# Mutating a nanobody against RhaS

The target was the L-rhamnose operon regulatory protein RhaS, or possibly one domain of it. Its site combined strands, loops and a helix, with hydrophobic side chains bordered by charged ones.

Target sequence: MKYRELKPTIALEPYIHSFWELKGDETDSQWERNFPDGCPGLVINLGNECITDNGVLRMDFGKTYAVGTMTSFKDSFIEEGTHLFGVCLKPASFSNFYSFAALNELTGKTVQFEKSNSFSIEKLIRNPADYLNSFFVNRLQTTHNGLLQSVIADIHRSNGQLSIDHLAKRNFVTVRWLERNFKTYIGITPKAYSNIVRFQNAFALIKSSSNEQSLLDIAFECGFYDHSHLANEIKRNTGVFPSQL

Starting nanobody: EVQLVESGGGLVQPGGSLRLSCAASGFTFGRYNMSWVRQAPGKGLEWVATIGSRGDTAYYVDSVKGRFTISRDNAKKSLYLQMNSLRAEDTAVYYCARASGITGLGEGELYFKHRGQGTLVTVSS

Computed backbone of the complex, before any changes:
């Protein structure tokens, strides 16, 4: 399996984490698991039909899909002939490129886009990086929600451990404002988003720790009630317990 | 072993037609998207068309859209390209290929691992 990432042009950096490409080769015949990261995305299938969303969805050749904010892990089957291009959007950035009523309508789902919102296969095939940059630059609406971005930054800076009330006070907004804006622009509650960030921090510590740091120590460092609470959150987001990592 | 054998090329006048064929063996043909790519004299490879494994979806480079039709017969393990209203700029060696023929995000020339030997199409008055 070959995986590549490219940073977007500088005008897109506030809104897009990366463009990515995944190609299956002759050694591939396996499920690959993706974990929640709080970010929506886009995928276009340029290869053979790809089974995703834990076996529930088939992505067809030439179709563009919107990937809503994940609430748990998702498995995709990777094999020879798999060829996917994708876009990893920053949280709350989907609306800068696409109109919608509220992003929570996409939460946990992968949905096929209509042609007007889809990538041009013909242009993508000819020059992928230049086309993707041009496509998003041309769609970009430069409205930037500074208050929402400040809250997202505080969540990441605190590793998901600040209460929703504290986040609201710190950013001079109401809890109601937070709930509404996270629902509309991120697709999950502020608490659910904070929990994903806390999970990511704990997961990184588990993966990087030597045998010197216990799960109990990690749980308390990351703001879990006990190691059972940590273990359950790891299981919910990854499908396996920490001992299986 | 993957084998792809192109045929049906030849000399044709502008405005004429040709039908290219590709016989496939050594893999499960119906599981793979298939492409036509071409190489004009002194030029790099150019993607022409790709057809999905079921044969119900196809995409074409703009310069051939409306003139060329890609098709496949999975029972015969064969890929086809019907070329109509041929122009001098269509002169090239045409290759049958497994996969899309896209390079990666790093730009560059078309790449594909599995292709045939090619068949020459010459469009000349």
């Amino acid at each position: 399996m070959k995986y590549r990432e490219l940073k977007p042009t500088i005008a897109l950096e506030p809104y897009i984490h990366s463009f990515w490409e995944l190609k299956g080769d002759e050694t591939d015949s396996q499920w690959e698991r993706n974990f929640p990261d709080g970010c929506p995305g886009l995928v276009i299938n340029l290869g053979n039909e790809c089974i995703t969303d834990n076996g529930v969805l088939r992505m067809d050749f030439g179709k563009t899909y919107a990937v809503g904010t994940m609430t748990s892990f998702k498995d995709s089957f990777i094999e020879e002939g798999t060829h996917l291009f994708g876009v990893c959007l920053k949280p709350a950035s989907f609306s800068n490129f696409y109109s919608f009523a509220a992003l929570n309508e996409l939460t946990g789902k992968t949905v096929q886009f209509e042609k007007s919102n889809s990538f041009s296969i013909e242009k993508l095939i000819r020059n992928p990086a230049d086309y993707l940059n041009s496509f998003f630059v041309n769609r970009l609406q430069t409205t930037h929600n500074g208050l929402l971005q400040s809250v997202i930054a505080d969540i990441h800076r605190s590793n998901g451990q600040l209460s929703i009330d504290h986040l609201a006070k710190r950013n001079f907004v109401t809890v109601r404002w937070l709930e509404r804006n996270f629902k509309t622009y991120i697709g999950i509650t502020p608490k659910a988003y904070s929990n994903i960030v806390r999970f990511q921090n704990a997961f990184a510590l588990i993966k990087s720790s030597s045998n010197e740091q216990s799960l109990l120590d990690i749980a308390f460092e990351c703001g879990f009630y006990d190691h059972s609470h940590l273990a359950n959150e790891i299981k919910r987001n990854t499908g396996v317990f920490p001992s299986q990592l | 072993e993957v084998q792809l054998v192109e045929s049906g090329g030849g000399l044709v006048q502008p405005g004429g037609s040709l039908r290219l064929s590709c016989a496939a063996s050594g893999f499960t043909f119906g599981r793979y998207n298939m492409s036509w790519v071409r190489q004009a004299p002194g030029k790099g490879l150019e993607w022409v068309a790709t057809i999905g494994s079921r044969g119900d979806t196809a995409y074409y480079v703009d310069s051939v859209k409306g003139r060329f039709t890609i098709s496949r017969d999975n029972a015969k393990k064969s890929l086809y390209l019907q070329m109509n209203s041929l122009r001098a700029e269509d002169t090239a060696v045409y290759y049958c290929a497994r996969a899309s023929g896209i390079t990666g995000l790093g730009e560059g020339e078309l790449y594909f691992k599995h292709r045939g030997q090619g068949t020459l199409v010459t469009v000349s008055s």

None of these binders was made or assayed, so all structures and outcomes are predictions. Numbering runs sequentially along each chain and follows no antibody scheme.

At the start, the binder's CDR1 loop met target N48, E79 and E80, CDR2 gathered around target F61, and CDR3 reached target L46, H83 and I125. Each round was compared with the parent sequence, the best design up to that point.

## Round 1: T57N, I102W

Binder T57 rested on target F61, while I102 in CDR3 touched target L46, H83 and I125. With T57N and I102W, the design ranked about level with the parent sequence, which was retained. N57 hydrogen-bonded to the target F61 backbone. W102 met target F61, I121 and I125 and made a backbone hydrogen bond with K23, so gains and losses may have balanced.

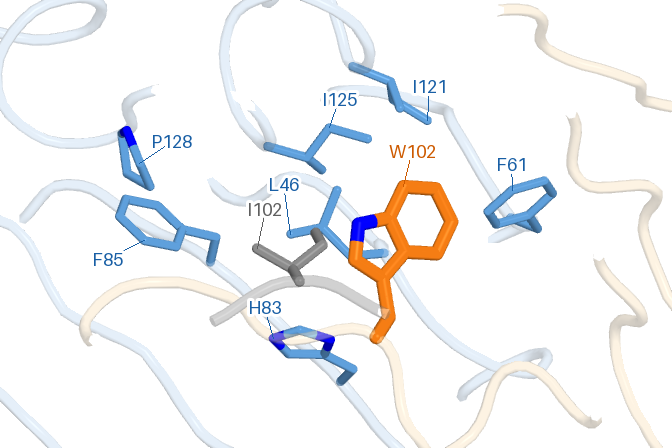
I102W near target L46, F61, H83 and I125, with the old side chain gray, the new one orange and target residues blue. Dashes in these pictures mark polar contacts in a single prediction; the text follows the consensus of the predictions, so the two can differ.

## Round 2: N33Y, T50W, L105Y

Aromatic rings replaced binder N33, which hydrogen-bonded with target G47 and N48; T50, which lay against target F61; and L105, which contacted target F19, W20, E21, F85 and P128. The variant ranked far lower and was dropped. It could not be placed reliably, perhaps because the rings crowded the interface or removed polar anchoring.

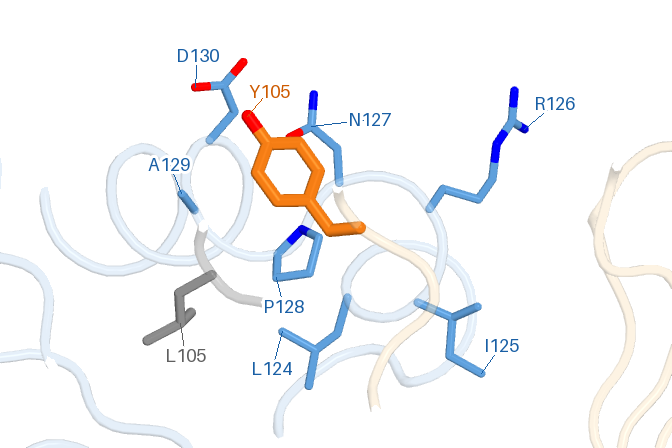
L105Y, with the variant overlaid on the parent's pose, near target L124 through D130.

## Round 3: I102N, G104W

Binder I102 sat against target L46, H83 and I125, whereas G104 only grazed target R4, E21 and P128. The pair of mutations underperformed in silico and was discarded. W104 reached target K2, R4, E21 and K23, but N102 merely brushed K23. Losing hydrophobic contact at 102 probably cost more than the tryptophan supplied.

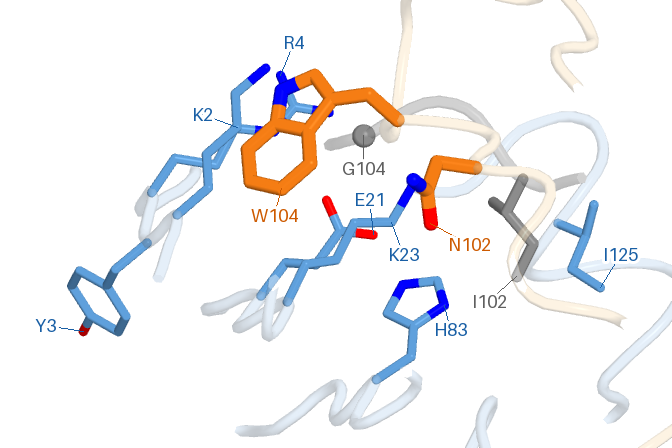
G104W and I102N near target R4, E21, K23 and H83.

## Round 4: Y32F, N33A, I102W

Binder Y32 leaned on target E80, N33 bonded with target G47 and N48, and I102 covered the target L46 patch. Mutating them together was predicted to destabilize the complex severely, and the parent sequence stayed. No dependable binding geometry emerged. Alanine cannot form side-chain hydrogen bonds, making N33A a plausible but unproven cause.

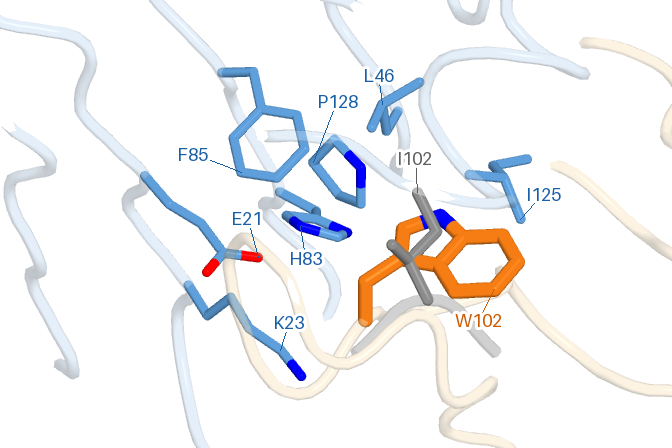
I102W among target K23, L46, H83 and I125.

## Round 5: Y59W, I102Y

Binder Y59 in CDR2 spanned target F61, G62, I121 and E122, and I102 touched target L46, H83 and I125. Enlarging both ranked lower, so neither change was kept. W59 traded target G62 for I125, while Y102 moved to target K23. The binder shifted: its D62 gained a salt bridge with target R126, but R31 lost its bond to target N48 and framework W47 left target E122 and I125. The added bulk may have unseated it.

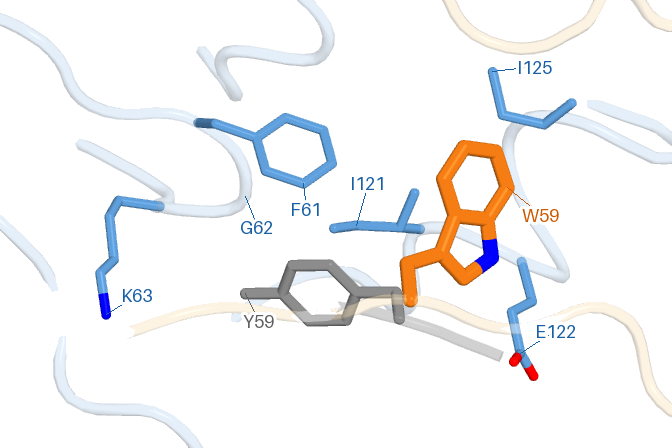
Y59W beside target F61, I121, E122 and I125.

## Round 6: G52K, Y59L, T103L

Binder G52 skimmed target F61, Y59 bridged the target's F61 region and helix, and T103 lightly met target E21, F85 and P128. This combination underperformed badly in silico and was set aside. Its placement was too uncertain for contacts to explain the result.

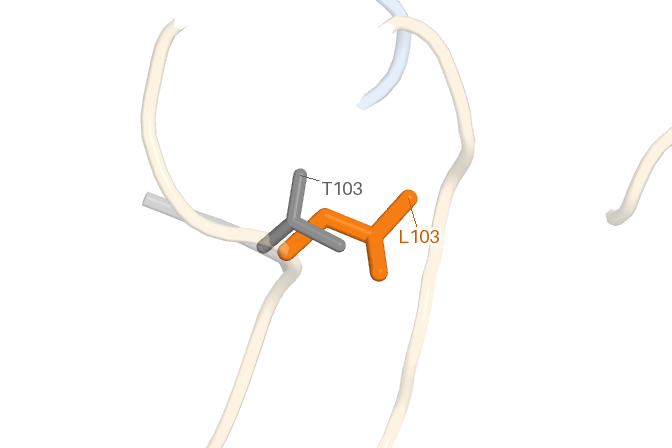
T103L, with no target residue close enough to be drawn.

## Round 7: R31Y, G52I, Y59F

Binder R31 made a salt bridge with target E79 and a backbone hydrogen bond with N48. Binder G52 and Y59 both faced target F61. The mutant ranked far below the parent sequence and was rejected, with no trustworthy pose. As in round 6, there may have been little room for a large side chain at 52.

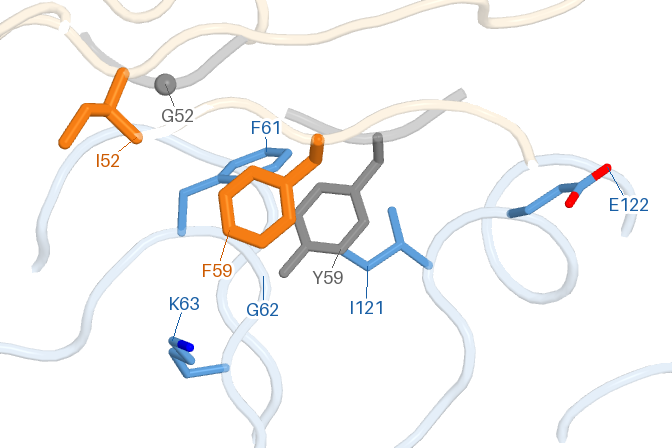
Y59F and G52I around target F61, G62 and I121.

## Round 8: Y32W, Y59R, E109D

Binder Y32 touched target E80, Y59 lay across target F61, G62, I121 and E122, and E109 had no lasting partner. Together, the mutations were predicted to stabilize the complex, and all entered the parent sequence.

W32 spread over target N48, E80 and G81. R59 kept target F61, G62 and I121 and hydrogen-bonded to the G62 backbone, despite the like charge of target K63 nearby. The pose shifted, bringing binder D62 against the similarly acidic target E122 and pulling binder L105 off target W20 and E21. The broader ring and new hydrogen bond may have outweighed these costs.

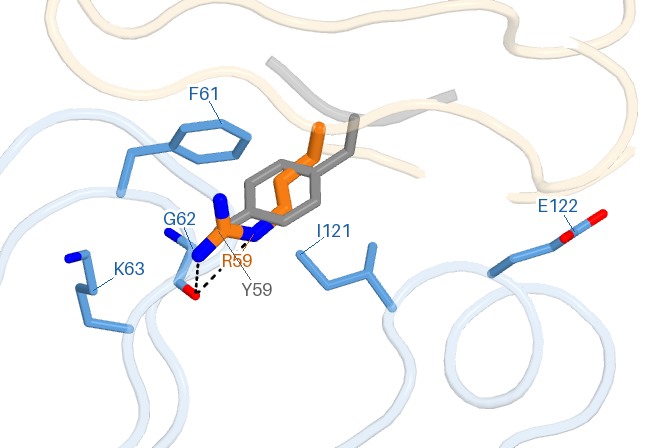
Y59R beside target F61, G62, K63 and I121.

## Round 9: A99S, I102L

Binder A99 grazed target N48. I102 now contacted target F61 and I125, with a backbone hydrogen bond to H83. The variant outperformed the parent sequence in silico and replaced it. Both new residues kept the same partners, and binder R31 lost its salt bridge with target E79, so the contacts did not explain the gain.

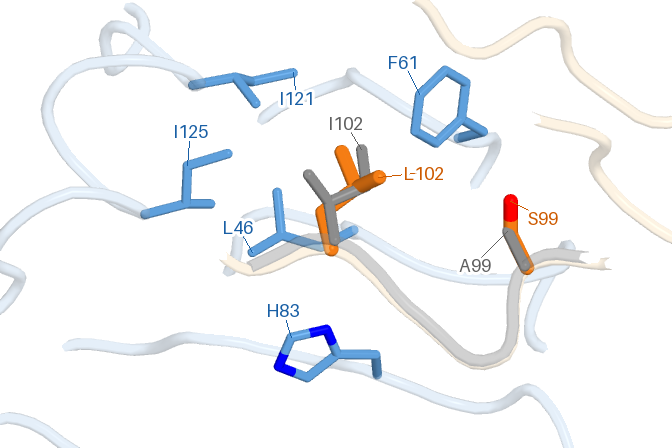
I102L and A99S with target L46, F61, H83 and I125.

## Round 10: S53W, G101Y, Y111F

Binder S53 brushed target E49, G101 sat at the edge of target L46 and H83, and Y111 rested on target K23 and H83. These mutations ranked much lower and were not kept. The binder's position was unresolved, though large rings at two formerly small positions could have obstructed its approach.

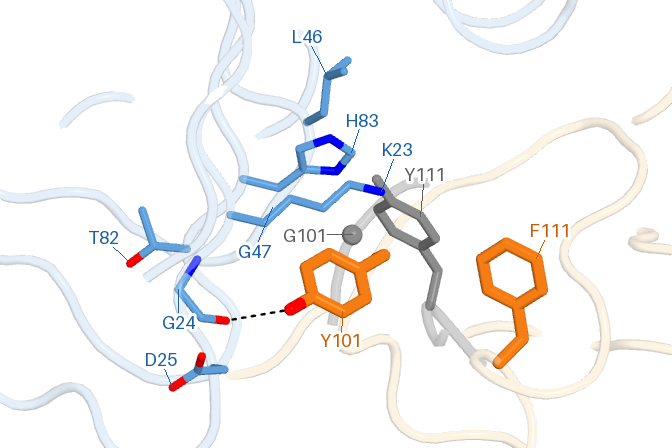
G101Y and Y111F near target K23, L46 and H83.

## Round 11: W32N, S53R, L110Y

Binder W32 covered target E80 and G81, while S53 and L110 made glancing contact with target E49 and K23, respectively. Strong destabilization of the complex was predicted, leaving the parent sequence in place. No reliable pose was found. Loss of the broad tryptophan surface was one possible reason.

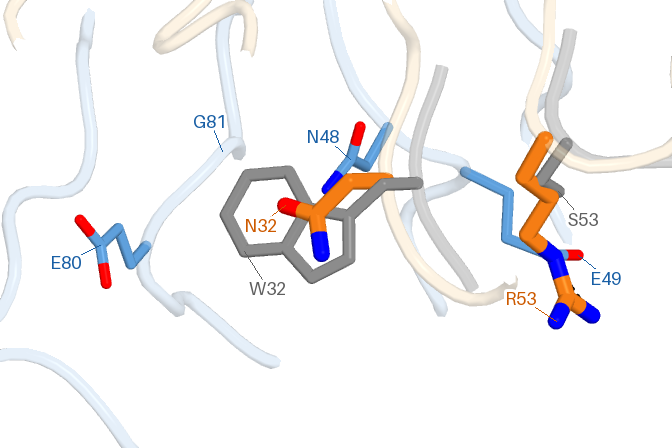
W32N and S53R near target N48, E49, E80 and G81.

## Round 12: W32Y, R59Y

The starting tyrosines replaced binder W32, on target E80 and G81, and R59, on target F61, G62 and I121. The reversion ranked far lower and was abandoned. Y59 preserved those contacts and the hydrogen bond to target G62, but Y32 only skimmed target N48. Binder R31 and L102 lost their backbone hydrogen bonds, and W47 left target I125. This suggested that position 32 mattered more, although it was not changed alone.

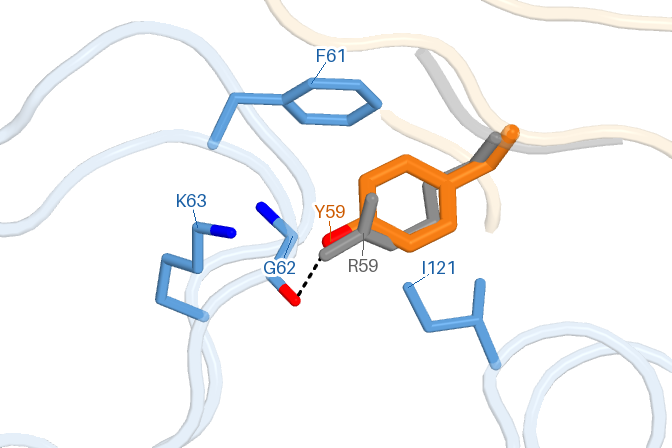
R59Y beside target F61, G62, K63 and I121.

## Round 13: L102W, G104L

Binder L102 touched target F61 and I125 and bonded with H83, while G104 hardly reached target I125. The larger pair underperformed in silico and was dropped. W102 met target L46, H83, I121 and I125, its backbone bond moving to K23, and L104 spread widely over target residues including E21, F85 and P128. However, binder V61 and D62 lost target E122. A bulkier CDR3 may have gained contact at the framework's expense.

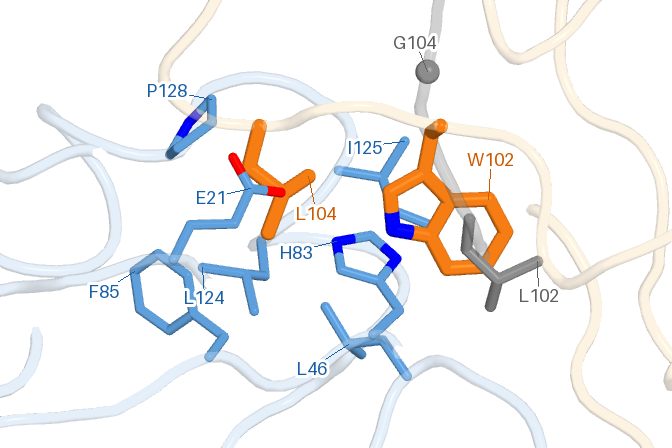
L102W and G104L among target E21, L46, H83, F85 and I125.

## Round 14: T57N, G104P

Binder T57 lay against target F61, and G104 had only faint contact with target I125. This variant ranked higher and became the parent sequence. N57 stayed on target F61, and P104 grazed target E21 and K23. Elsewhere, binder L102 gained target L46, L105 gained target L22, and E107 formed a backbone hydrogen bond with target K2. Proline restricts the backbone and may have organized CDR3, though its effect was not separated from that of T57N.

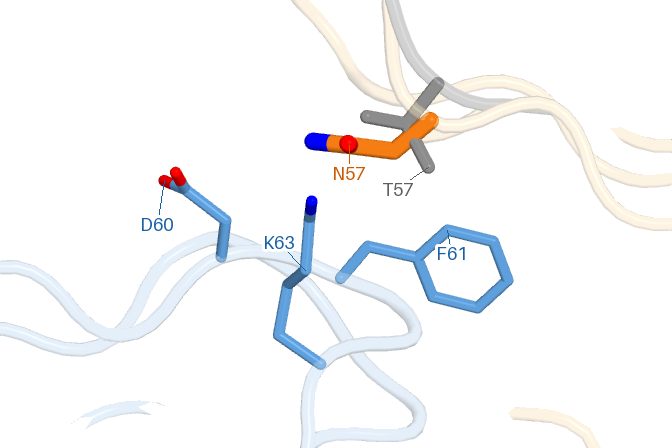
T57N beside target D60, F61 and K63.

## Round 15: W32F, E107N

Binder W32 rested on target E80 and G81, and E107 had its backbone bond with target K2. The mutations were predicted to destabilize the complex greatly and were rejected. N107 kept that bond, but F32 only brushed target N48 and E80, and binder N33 lost target F61. The smaller ring seemed the likelier cause.

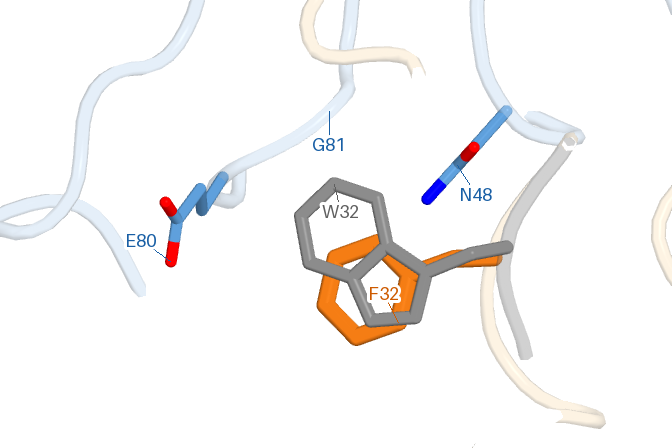
W32F near target N48, E80 and G81.

## Round 16: R31S, R54I

In this parent sequence, binder R31 again formed a salt bridge with target E79, while R54 paired with target E49 and touched target R58. Replacing both arginines ranked far lower, so they were retained. S31 kept the backbone bond to target N48, I54 had no stable partner, and binder N57 left target F61. A new hydrogen bond from binder T103 to target H83 apparently could not offset the missing salt bridges.

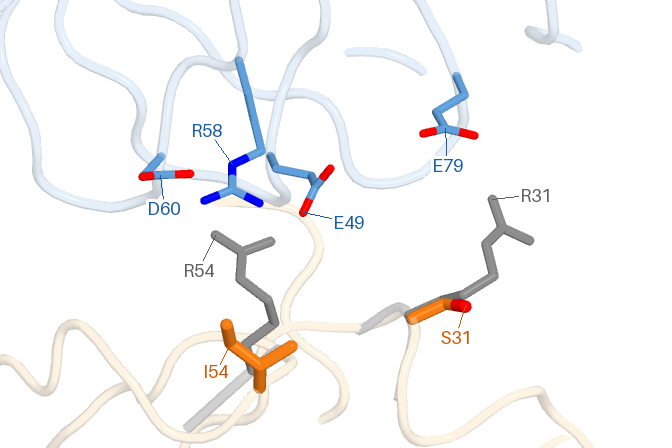
R54I and R31S near target E49, R58, D60 and E79.

## Round 17: W32Y, N57T, D109E

Starting residues returned at binder W32, on target E80 and G81; N57, on target F61; and D109, now salt-bridged to target K23. The variant underperformed by a wide margin in silico and was discarded. T57 still met target F61, but Y32 scarcely reached target N48 and E80, and E109 lost the salt bridge. Binder L105 and E107 also let go of target L22 and K2. Looser contact in both CDR1 and CDR3 probably contributed.

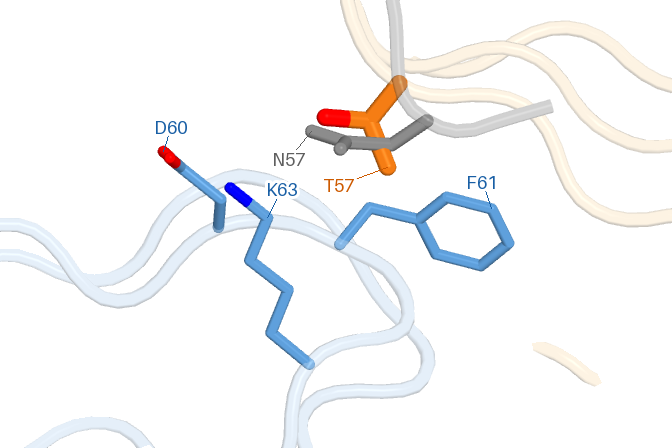
N57T beside target D60, F61 and K63.

## The final design

The best design came from round 14 and ranked far higher than the start, with a confidently predicted interface. It carried Y32W, T57N, Y59R, A99S, I102L, G104P and E109D.

Final sequence: EVQLVESGGGLVQPGGSLRLSCAASGFTFGRWNMSWVRQAPGKGLEWVATIGSRGDNARYVDSVKGRFTISRDNAKKSLYLQMNSLRAEDTAVYYCARSSGLTPLGEGDLYFKHRGQGTLVTVSS

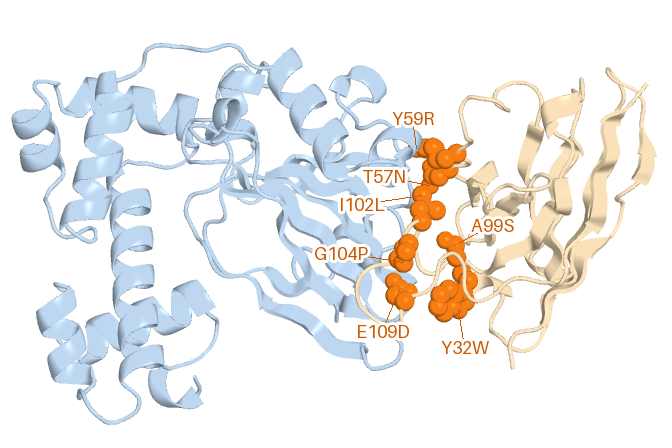
The final complex, with the target pale blue, the binder pale orange and side chains that differ from the start as orange spheres.

## What this target wants from a binder

Because mutations came in groups, preferences at single positions are inferences. The predictions favored covering target F61 and the nearby hydrophobic surface of L46, I121 and I125, using binder W47, T50, N57, R59 and a medium-sized aliphatic residue, leucine, at 102. In CDR1 they favored a broad tryptophan at 32 over target E80 and G81, next to an asparagine at 33 bonding with target G47 and N48.

Around this core, the favored design matched charges: binder R31, R54 and R98 faced target E79, E49 and E80, and binder D109 faced target K23. Its CDR3, with proline at 104, laid L105 along the target strands bearing K2 and L22.

The predictions argued against shrinking binder W32, replacing N33, removing the arginines at 31 and 54 together, or putting large side chains at 52, 53 and 101. No variant with an aromatic or polar residue at 102 ranked higher, and extra bulk was disfavored when its new contacts came with the loss of established ones.